Client: The target is a hemerythrin HHE cation binding domain-containing protein from Hyphomicrobiales.

Target sequence: MSTSARQGAGSGGDGSGPACENPAACPIETGCIGGRYLPCIDVVRAHEHKLKVCDALEAIADDLPSRVDRLQCLVVASYLVPLLRECHRFEEETVFPAYARSRGTGAVLDRLKGEHLIDEGAADDLTDLLLQTGRGRPIENPEAFGYMLRAFFESARRHVAFERDHVLPAIIACRGGAEAG

Starting nanobody, numbered sequentially along the chain: QVQLQESGGGLVQPGSSLRLSCAASGFTFSDYNMHWVRQAPGKGPEWVSIILYVDDITNYATSVKGRFSISRDNPSKTLYLQMNSLRPEDSAVYYCARARFPFFSGGNIYAEYDYRGQGTQVTVSS

Predicted complex (target, then binder):
Amino acid sequence: MSTSARQGAGSGGDGSGPACENPAACPIETGCIGGRYLPCIDVVRAHEHKLKVCDALEAIADDLPSRVDRLQCLVVASYLVPLLRECHRFEEETVFPAYARSRGTGAVLDRLKGEHLIDEGAADDLTDLLLQTGRGRPIENPEAFGYMLRAFFESARRHVAFERDHVLPAIIACRGGAEAG
Amino acid sequence: QVQLQESGGGLVQPGSSLRLSCAASGFTFSDYNMHWVRQAPGKGPEWVSIILYVDDITNYATSVKGRFSISRDNPSKTLYLQMNSLRPEDSAVYYCARARFPFFSGGNIYAEYDYRGQGTQVTVSS
Repeated sequence: MSTSARQGAGSGGDGSGPACENPAACPIETGCIGGRYLPCIDVVRAHEHKLKVCDALEAIADDLPSRVDRLQCLVVASYLVPLLRECHRFEEETVFPAYARSRGTGAVLDRLKGEHLIDEGAADDLTDLLLQTGRGRPIENPEAFGYMLRAFFESARRHVAFERDHVLPAIIACRGGAEAG
Repeated sequence: QVQLQESGGGLVQPGSSLRLSCAASGFTFSDYNMHWVRQAPGKGPEWVSIILYVDDITNYATSVKGRFSISRDNPSKTLYLQMNSLRPEDSAVYYCARARFPFFSGGNIYAEYDYRGQGTQVTVSS
């Protein structure tokens, strides 16, 4: 996950976003419009992936203790932390600088970065429990496991909702190109 | 710079076996789950199999379970699909793929694939 290469993605240094490596490539697939990378398309994709993992975690929580699907636990465990770290790195390296050009740095971005660290720590703990469950080991405390799952996916959903309500509008012009300008 | 290259396809008779290979480069192969996906002419992609990096645990689409076997060799960065008892319905272009996040639903895994190779053609006809 951490080694994934994105088309034209890089740190923008001057407020216009990074130049695309393949400017002729399809703008919808690459986020490239007019030779520049526009991160809003990838924000929507990252949010969609986080919400899908939240749905998978909720399904596991709903099926505890006796109906849990062991393969699903192993699949989620193998993707959860890499997915979050990739999404969070993308946001911190590309999305948050774009927000800062519009709204400045400060408490909003500090809070969101703090939530990334907390969520990654919780995901590490959940990964251990998901692996044990998927390997067929007894669930020692299903109630505690269920609370951990629900706390995580409810927090992650609120984090995504906050970004959609407050961060994405500050960079929304890139969704339709320069329409807001 | 992630690259996946499939090989080993061909034209065979029903009941035959084939072994597909996929050479991977540009990423830490042993850290990723890997998939085989196939696409027949005029149809959408169909998930075939997954191998997890966790304990090399495998799963298969119901249409191939018991006939196909996925495996990997981490030192050589190579993914394999052993296909036995081939049927005309198995005719497709086969891709090895890396997924962003798969879903498990109804005995199948749905995935959004961030990388896949160019594919290798398997044709099963009498």

Consultant: Every structure and change in binding discussed here is a computed prediction, not a measurement.

Client: Up, down, or flat: how does the first step, N33Y/D55E, affect binding?

Consultant: Down, by prediction, so the starting design remains the template. The binder's Asn33, in CDR1, hydrogen-bonds to target Ser78 and Tyr79, and its Asp55, in CDR2, forms a salt bridge with target Arg135. The variant has no reliable pose. Tyrosine may crowd the first site, or the longer glutamate may misalign the second, but their effects cannot be separated.

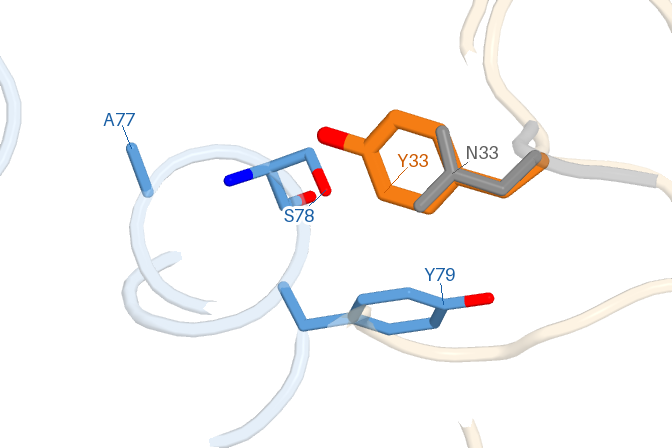
N33Y laid onto the template's pose near target Ala77, Ser78 and Tyr79, with the old side chain gray, the new one orange and target residues blue. In every panel, a dashed line is a polar contact in that particular model; some don't hold up in repeat predictions, and the text doesn't count them.

Client: What happens to binding with P102V?

Consultant: It likely goes up, and this variant becomes the template. Either side chain at this CDR3 position rests against target Tyr79, but the binder shifts. Its Phe104 backbone gains a hydrogen bond to target Gln72, and its Tyr110 meets target Lys52, while some contacts go, including binder His35's hydrogen bond to Tyr79. Removing proline's backbone constraint may let the loop settle better.

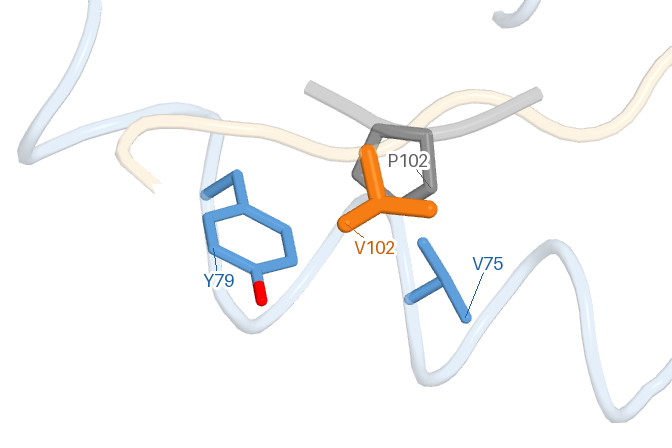
P102V beside target Val75 and Tyr79.

Client: How does Y110R/Y113F fare against the target, compared with the template?

Consultant: About equally in the prediction, so neither mutation is kept. In CDR3, Arg110 gives up the tyrosine's contact with target Lys52, and Phe113 only grazes target Pro27. Binder Phe101 moves from target Tyr79 to Lys52 and Val53, which may help compensate.

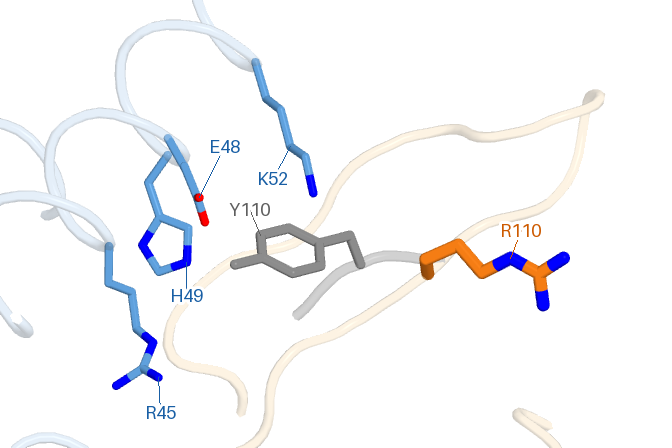
Y110R with target Arg45, Glu48, His49 and Lys52.

Client: Which binds more tightly, Y113M or the template?

Consultant: Neither; they are predicted to be equivalent, and the template stays. Binder Tyr113 has no stable partner, and methionine merely brushes target Arg6. A salt bridge from binder Glu112 to target Arg45 disappears at no evident cost, suggesting that it contributes little.

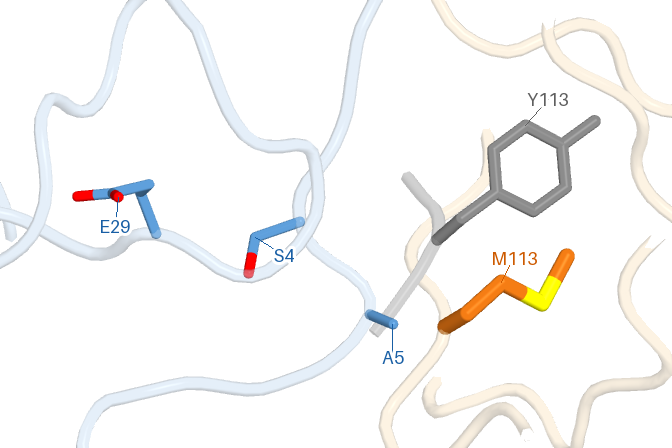
Y113M near target Ser4, Ala5 and Glu29.

Client: Is binding up, down, or flat with R98H/V102Y?

Consultant: Predicted binding is far down, and both mutations are dropped. In the template's CDR3, Val102 lies against target Tyr79, while Arg98 makes no lasting target contact. The variant cannot be placed with confidence. Tyrosine may be too bulky at 102, though losing Arg98 could also disturb the base of the loop.

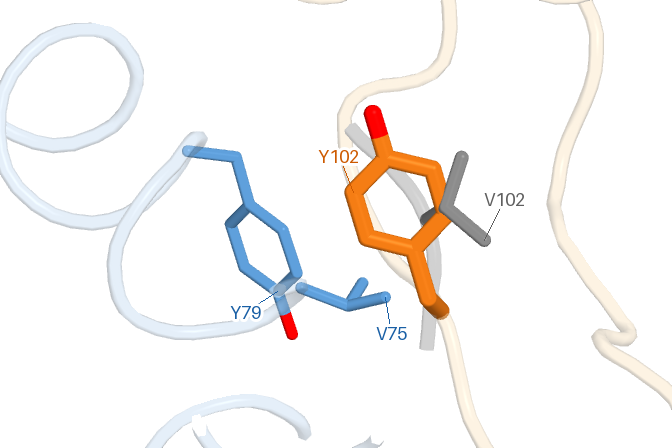
V102Y beside target Val75 and Tyr79.

Client: What does H35L/R98T do to binding?

Consultant: It likely falls sharply, so the template stands. Binder His35, in CDR1, only skims target Tyr79, and neither new side chain holds a target contact. Yet the binder moves, losing the hydrogen bonds from its Asn33 to target Tyr79 and from its Phe104 backbone to target Gln72, despite gaining CDR2 contacts. One or both mutated residues may support the shape of the binding loops.

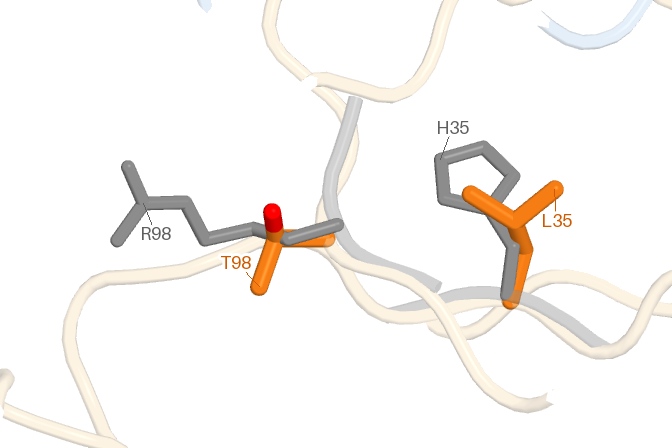
H35L/R98T, with the old binder laid onto the new pose and no target residue close enough to draw.

Client: How does Y110F compare with the template?

Consultant: It is expected to fare about equally and is not adopted. Binder Phe110 keeps the tyrosine's contact with target Lys52 and also reaches target His49. The hydroxyl appears dispensable here, and the extra contact brings no clear benefit.

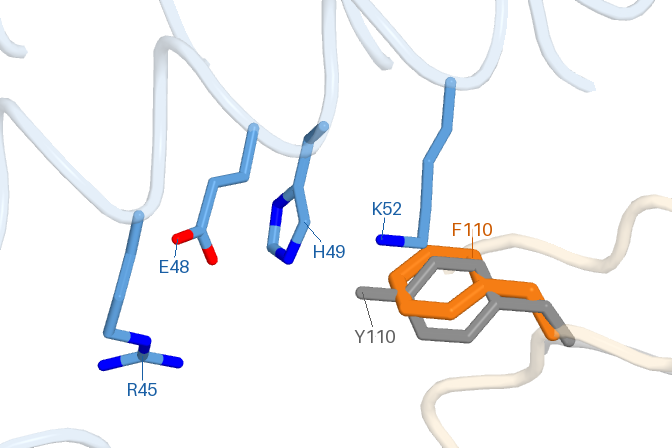
Y110F with target Arg45, Glu48, His49 and Lys52.

Client: Between Y32F and the template, which holds the target more tightly?

Consultant: Neither, as modelled, so Tyr32 stays. This CDR1 position has no persistent target contact with either ring. Elsewhere, binder Tyr110 gains a hydrogen bond to target His49, and binder Glu112 loses its salt bridge to target Arg45, with little apparent net effect.

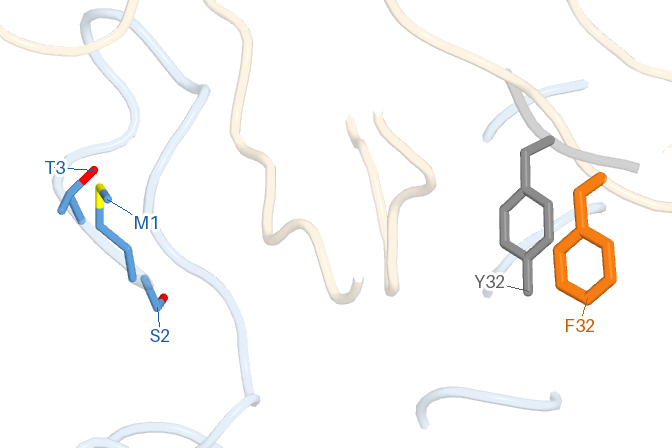
Y32F near target Met1, Ser2 and Thr3.

Client: Up, down, or flat for V54T/F104L?

Consultant: Down in the prediction, leaving the template unchanged. In CDR2, Val54 lightly touches target Leu74, Leu131 and Arg135, whereas the more polar threonine grazes only Arg135. In CDR3, Leu104 keeps the backbone hydrogen bond to target Gln72 but leans on target Leu71, where phenylalanine met Val75. Either mutation could weaken the hydrophobic fit.

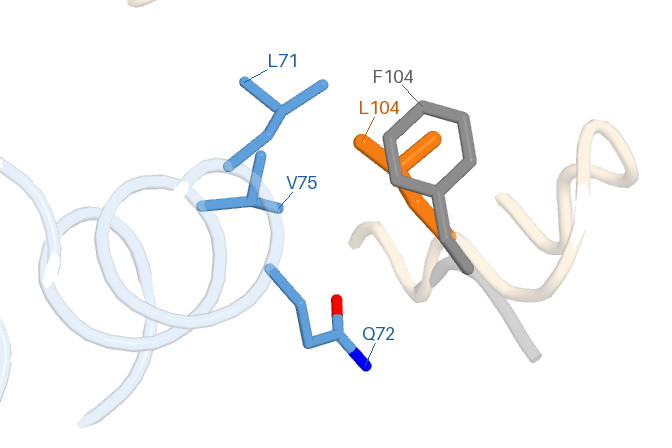
F104L with target Leu71, Gln72 and Val75.

Client: What happens to binding in the V102A variant?

Consultant: It likely goes up, and Ala102 joins the template. Alanine still touches target Tyr79, while binder Phe104 adds a contact with target Leu71 and binder Tyr110 hydrogen-bonds to target His49. A methyl group seems sufficient here, and shedding valine's branches may let neighboring residues sit more snugly.

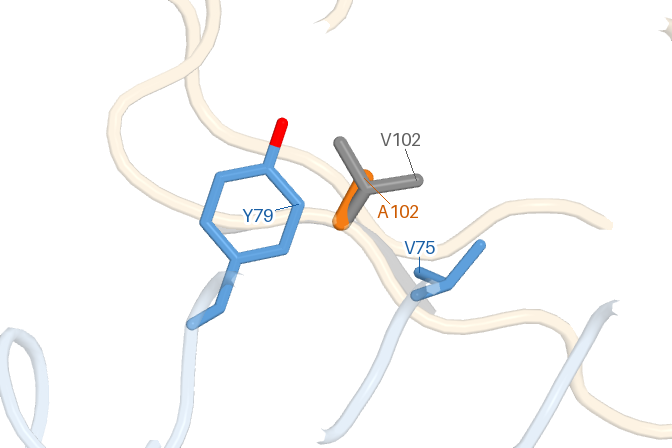
V102A beside target Val75 and Tyr79.

Client: How does F104Q fare relative to this template?

Consultant: About equally, by prediction, so Phe104 is retained. The binder's glutamine preserves the contact with target Leu71 and the backbone bond to Gln72, loses Val75, and adds a hydrogen bond to Asp69. Binder Phe103 also leaves target Val53, Val76 and Tyr79. The new polar bond may offset the lost packing.

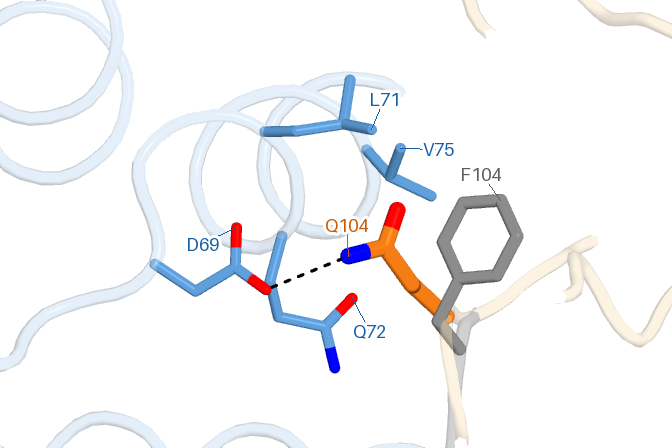
F104Q with target Asp69, Leu71, Gln72 and Val75.

Client: Compare N59W with the template: which binds more tightly?

Consultant: The template is predicted to, and it stays. Both asparagine and tryptophan at this CDR2 position contact target Leu71. With the larger ring the binder shifts, and its Phe103 trades target Val53, Val76 and Tyr79 for Lys52. Bulk may be the problem, but F104Q loses those same contacts without penalty, so they do not fully explain the result.

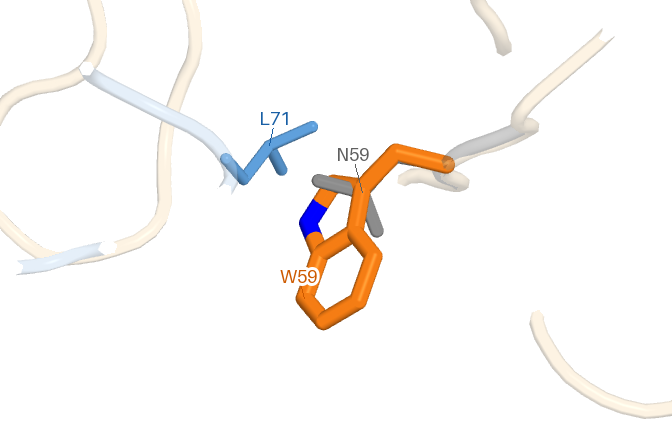
N59W near target Leu71, with the old binder laid onto the new pose.

Client: Does I57V/F103Y send binding up, down, or leave it flat?

Consultant: Up, as computed, and both mutations enter the template. In CDR2, Val57 keeps isoleucine's contact with target Leu74. In CDR3, Tyr103 lies against target Lys52 and Ala56, whereas phenylalanine touched Val53, Val76, Tyr79 and Leu83. Binder Phe101 also gains Lys52, though binder Tyr110 and Glu112 lose their hydrogen bonds to target His49. The hydroxyl may favor a more exposed position for the ring, but neither mutation can be credited alone.

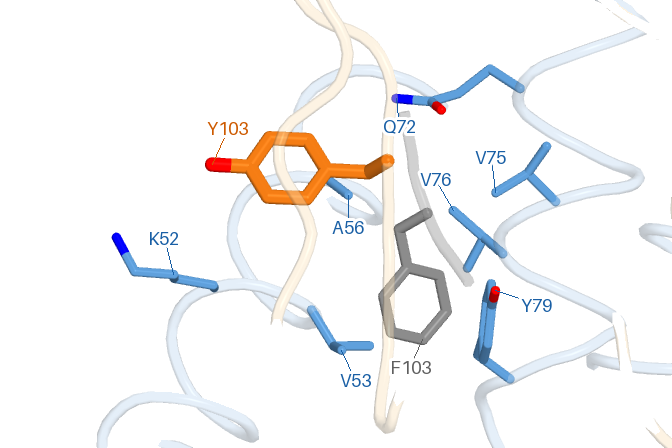
F103Y among target Lys52, Val53, Ala56, Val76 and Tyr79.

Client: What becomes of binding with Y53P?

Consultant: It likely drops a long way, so Tyr53 remains. This CDR2 tyrosine sits against target Ser78 and hydrogen-bonds to its backbone; proline does neither. Binder Val54 also loses target Leu131, and binder Asp55 loses its salt bridge to target Arg135, suggesting that the disturbance spreads along the loop.

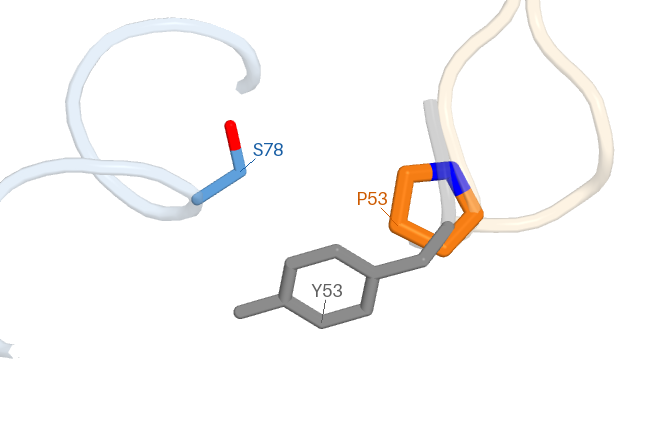
Y53P beside target Ser78.

Client: Briefly, how does Y53G/Y113V fare next to the template?

Consultant: Far worse in the prediction, and it is set aside. Binder Gly53 loses the hold on target Ser78, and Val113 loses faint contacts with target Thr3 and Ser4. Binder Leu52 and Val54 also part from target Val75 and Leu131, respectively. Since other mutations at 113 are tolerated and Y53P is not, losing Tyr53 is the likelier cause.

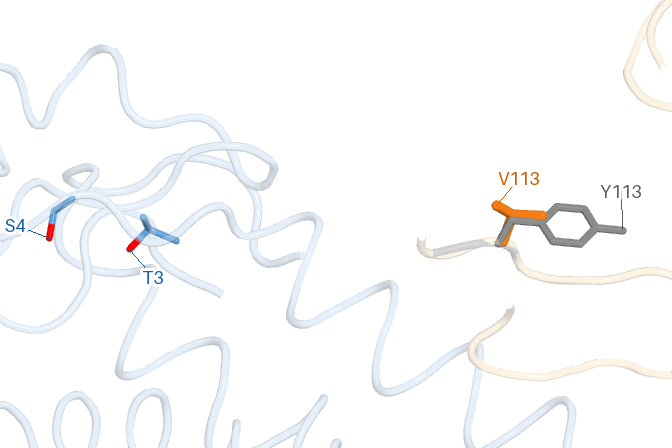
Y113V near target Thr3 and Ser4.

Client: Which is the tighter binder, F104D or the template?

Consultant: The template, by a wide predicted margin, so it is kept. Its Phe104 covers target Leu71 and Val75 and bonds through its backbone to Gln72; the variant yields no dependable pose. Because neutral glutamine is tolerated on an earlier template, the trouble may be aspartate's shorter reach or its negative charge, placed by a hydrophobic patch and near target Asp69.

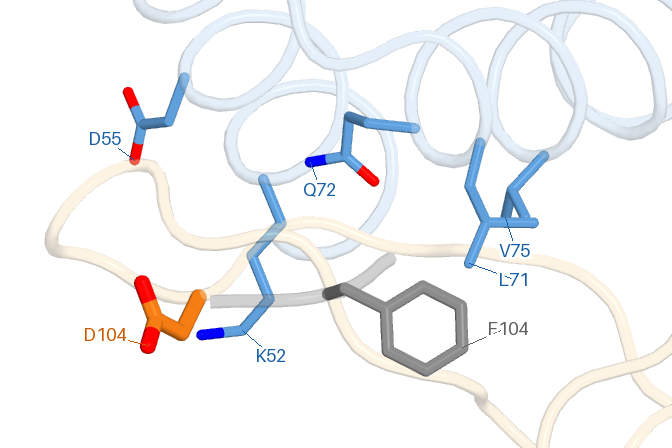
F104D laid onto the template's pose near target Lys52, Asp55, Leu71, Gln72 and Val75.

Client: And L52Y/E112D: up, down, or flat?

Consultant: Steeply down, by prediction, and neither is carried forward. In the template, CDR2's Leu52 nestles against target Leu74 and Val75, and CDR3's Glu112 touches target His49. Tyrosine may overfill the leucine's space, or aspartate may fall short of the histidine. With paired mutations and no trustworthy pose, the cause stays open.

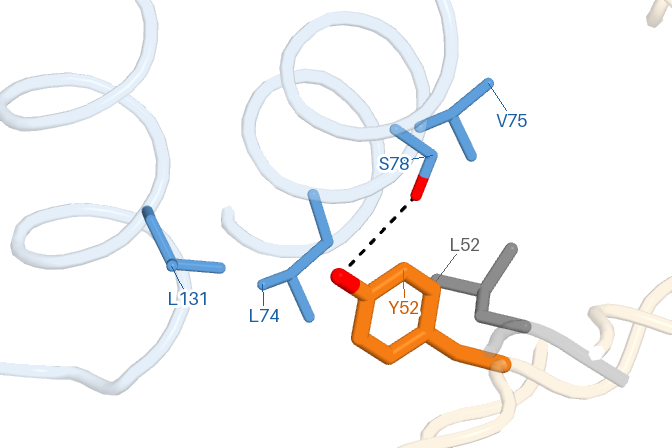
L52Y with target Leu74, Val75, Ser78 and Leu131.

Client: Which design ranks best overall?

Consultant: The one carrying I57V/P102A/F103Y, predicted to bind far better than the start, with a confidently modelled interface.

Its sequence: QVQLQESGGGLVQPGSSLRLSCAASGFTFSDYNMHWVRQAPGKGPEWVSIILYVDDVTNYATSVKGRFSISRDNPSKTLYLQMNSLRPEDSAVYYCARARFAYFSGGNIYAEYDYRGQGTQVTVSS

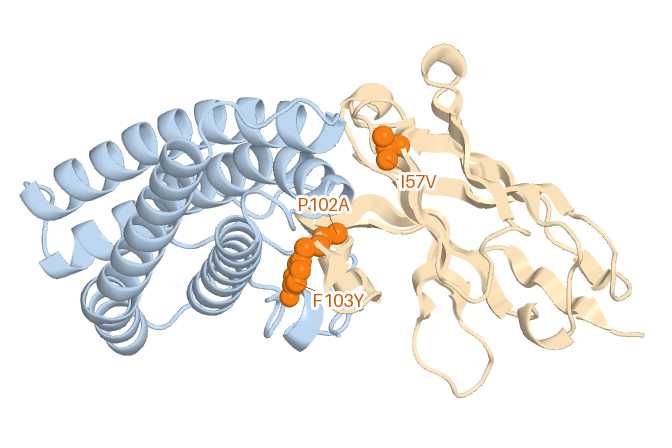
The whole final complex, with the target pale blue, the binder pale orange and the side chains that differ from the start as orange spheres.

Client: What does this target want from a binder?

Consultant: The predictions favor a close fit around target Ser78 and Tyr79. The binder's Asn33 and His35 supply hydrogen bonds there, its Tyr53 holds Ser78, and its Ala99, Phe101 and Ala102 surround Tyr79. Small is preferred at 102, where alanine beats valine and valine beats proline.

They also favor hydrophobic cover for target Leu71, Leu74 and Val75, from binder Leu52, Val57 and Phe104, although glutamine can serve at 104. Binder Tyr103, favored together with Val57, meets target Lys52 and Ala56. Salt bridges from binder Asp55 to target Arg135 and binder Arg100 to target Glu86 flank this surface.

On the binder, the predictions argue against aspartate at 104, tryptophan at 59 and removing the ring at 53. Less certainly, because the mutations come in pairs, they discourage tyrosine at 33, 52 or 102 and replacing His35 or Arg98. Positions 32, 110 and 113 accept some substitutions, but with no predicted gain.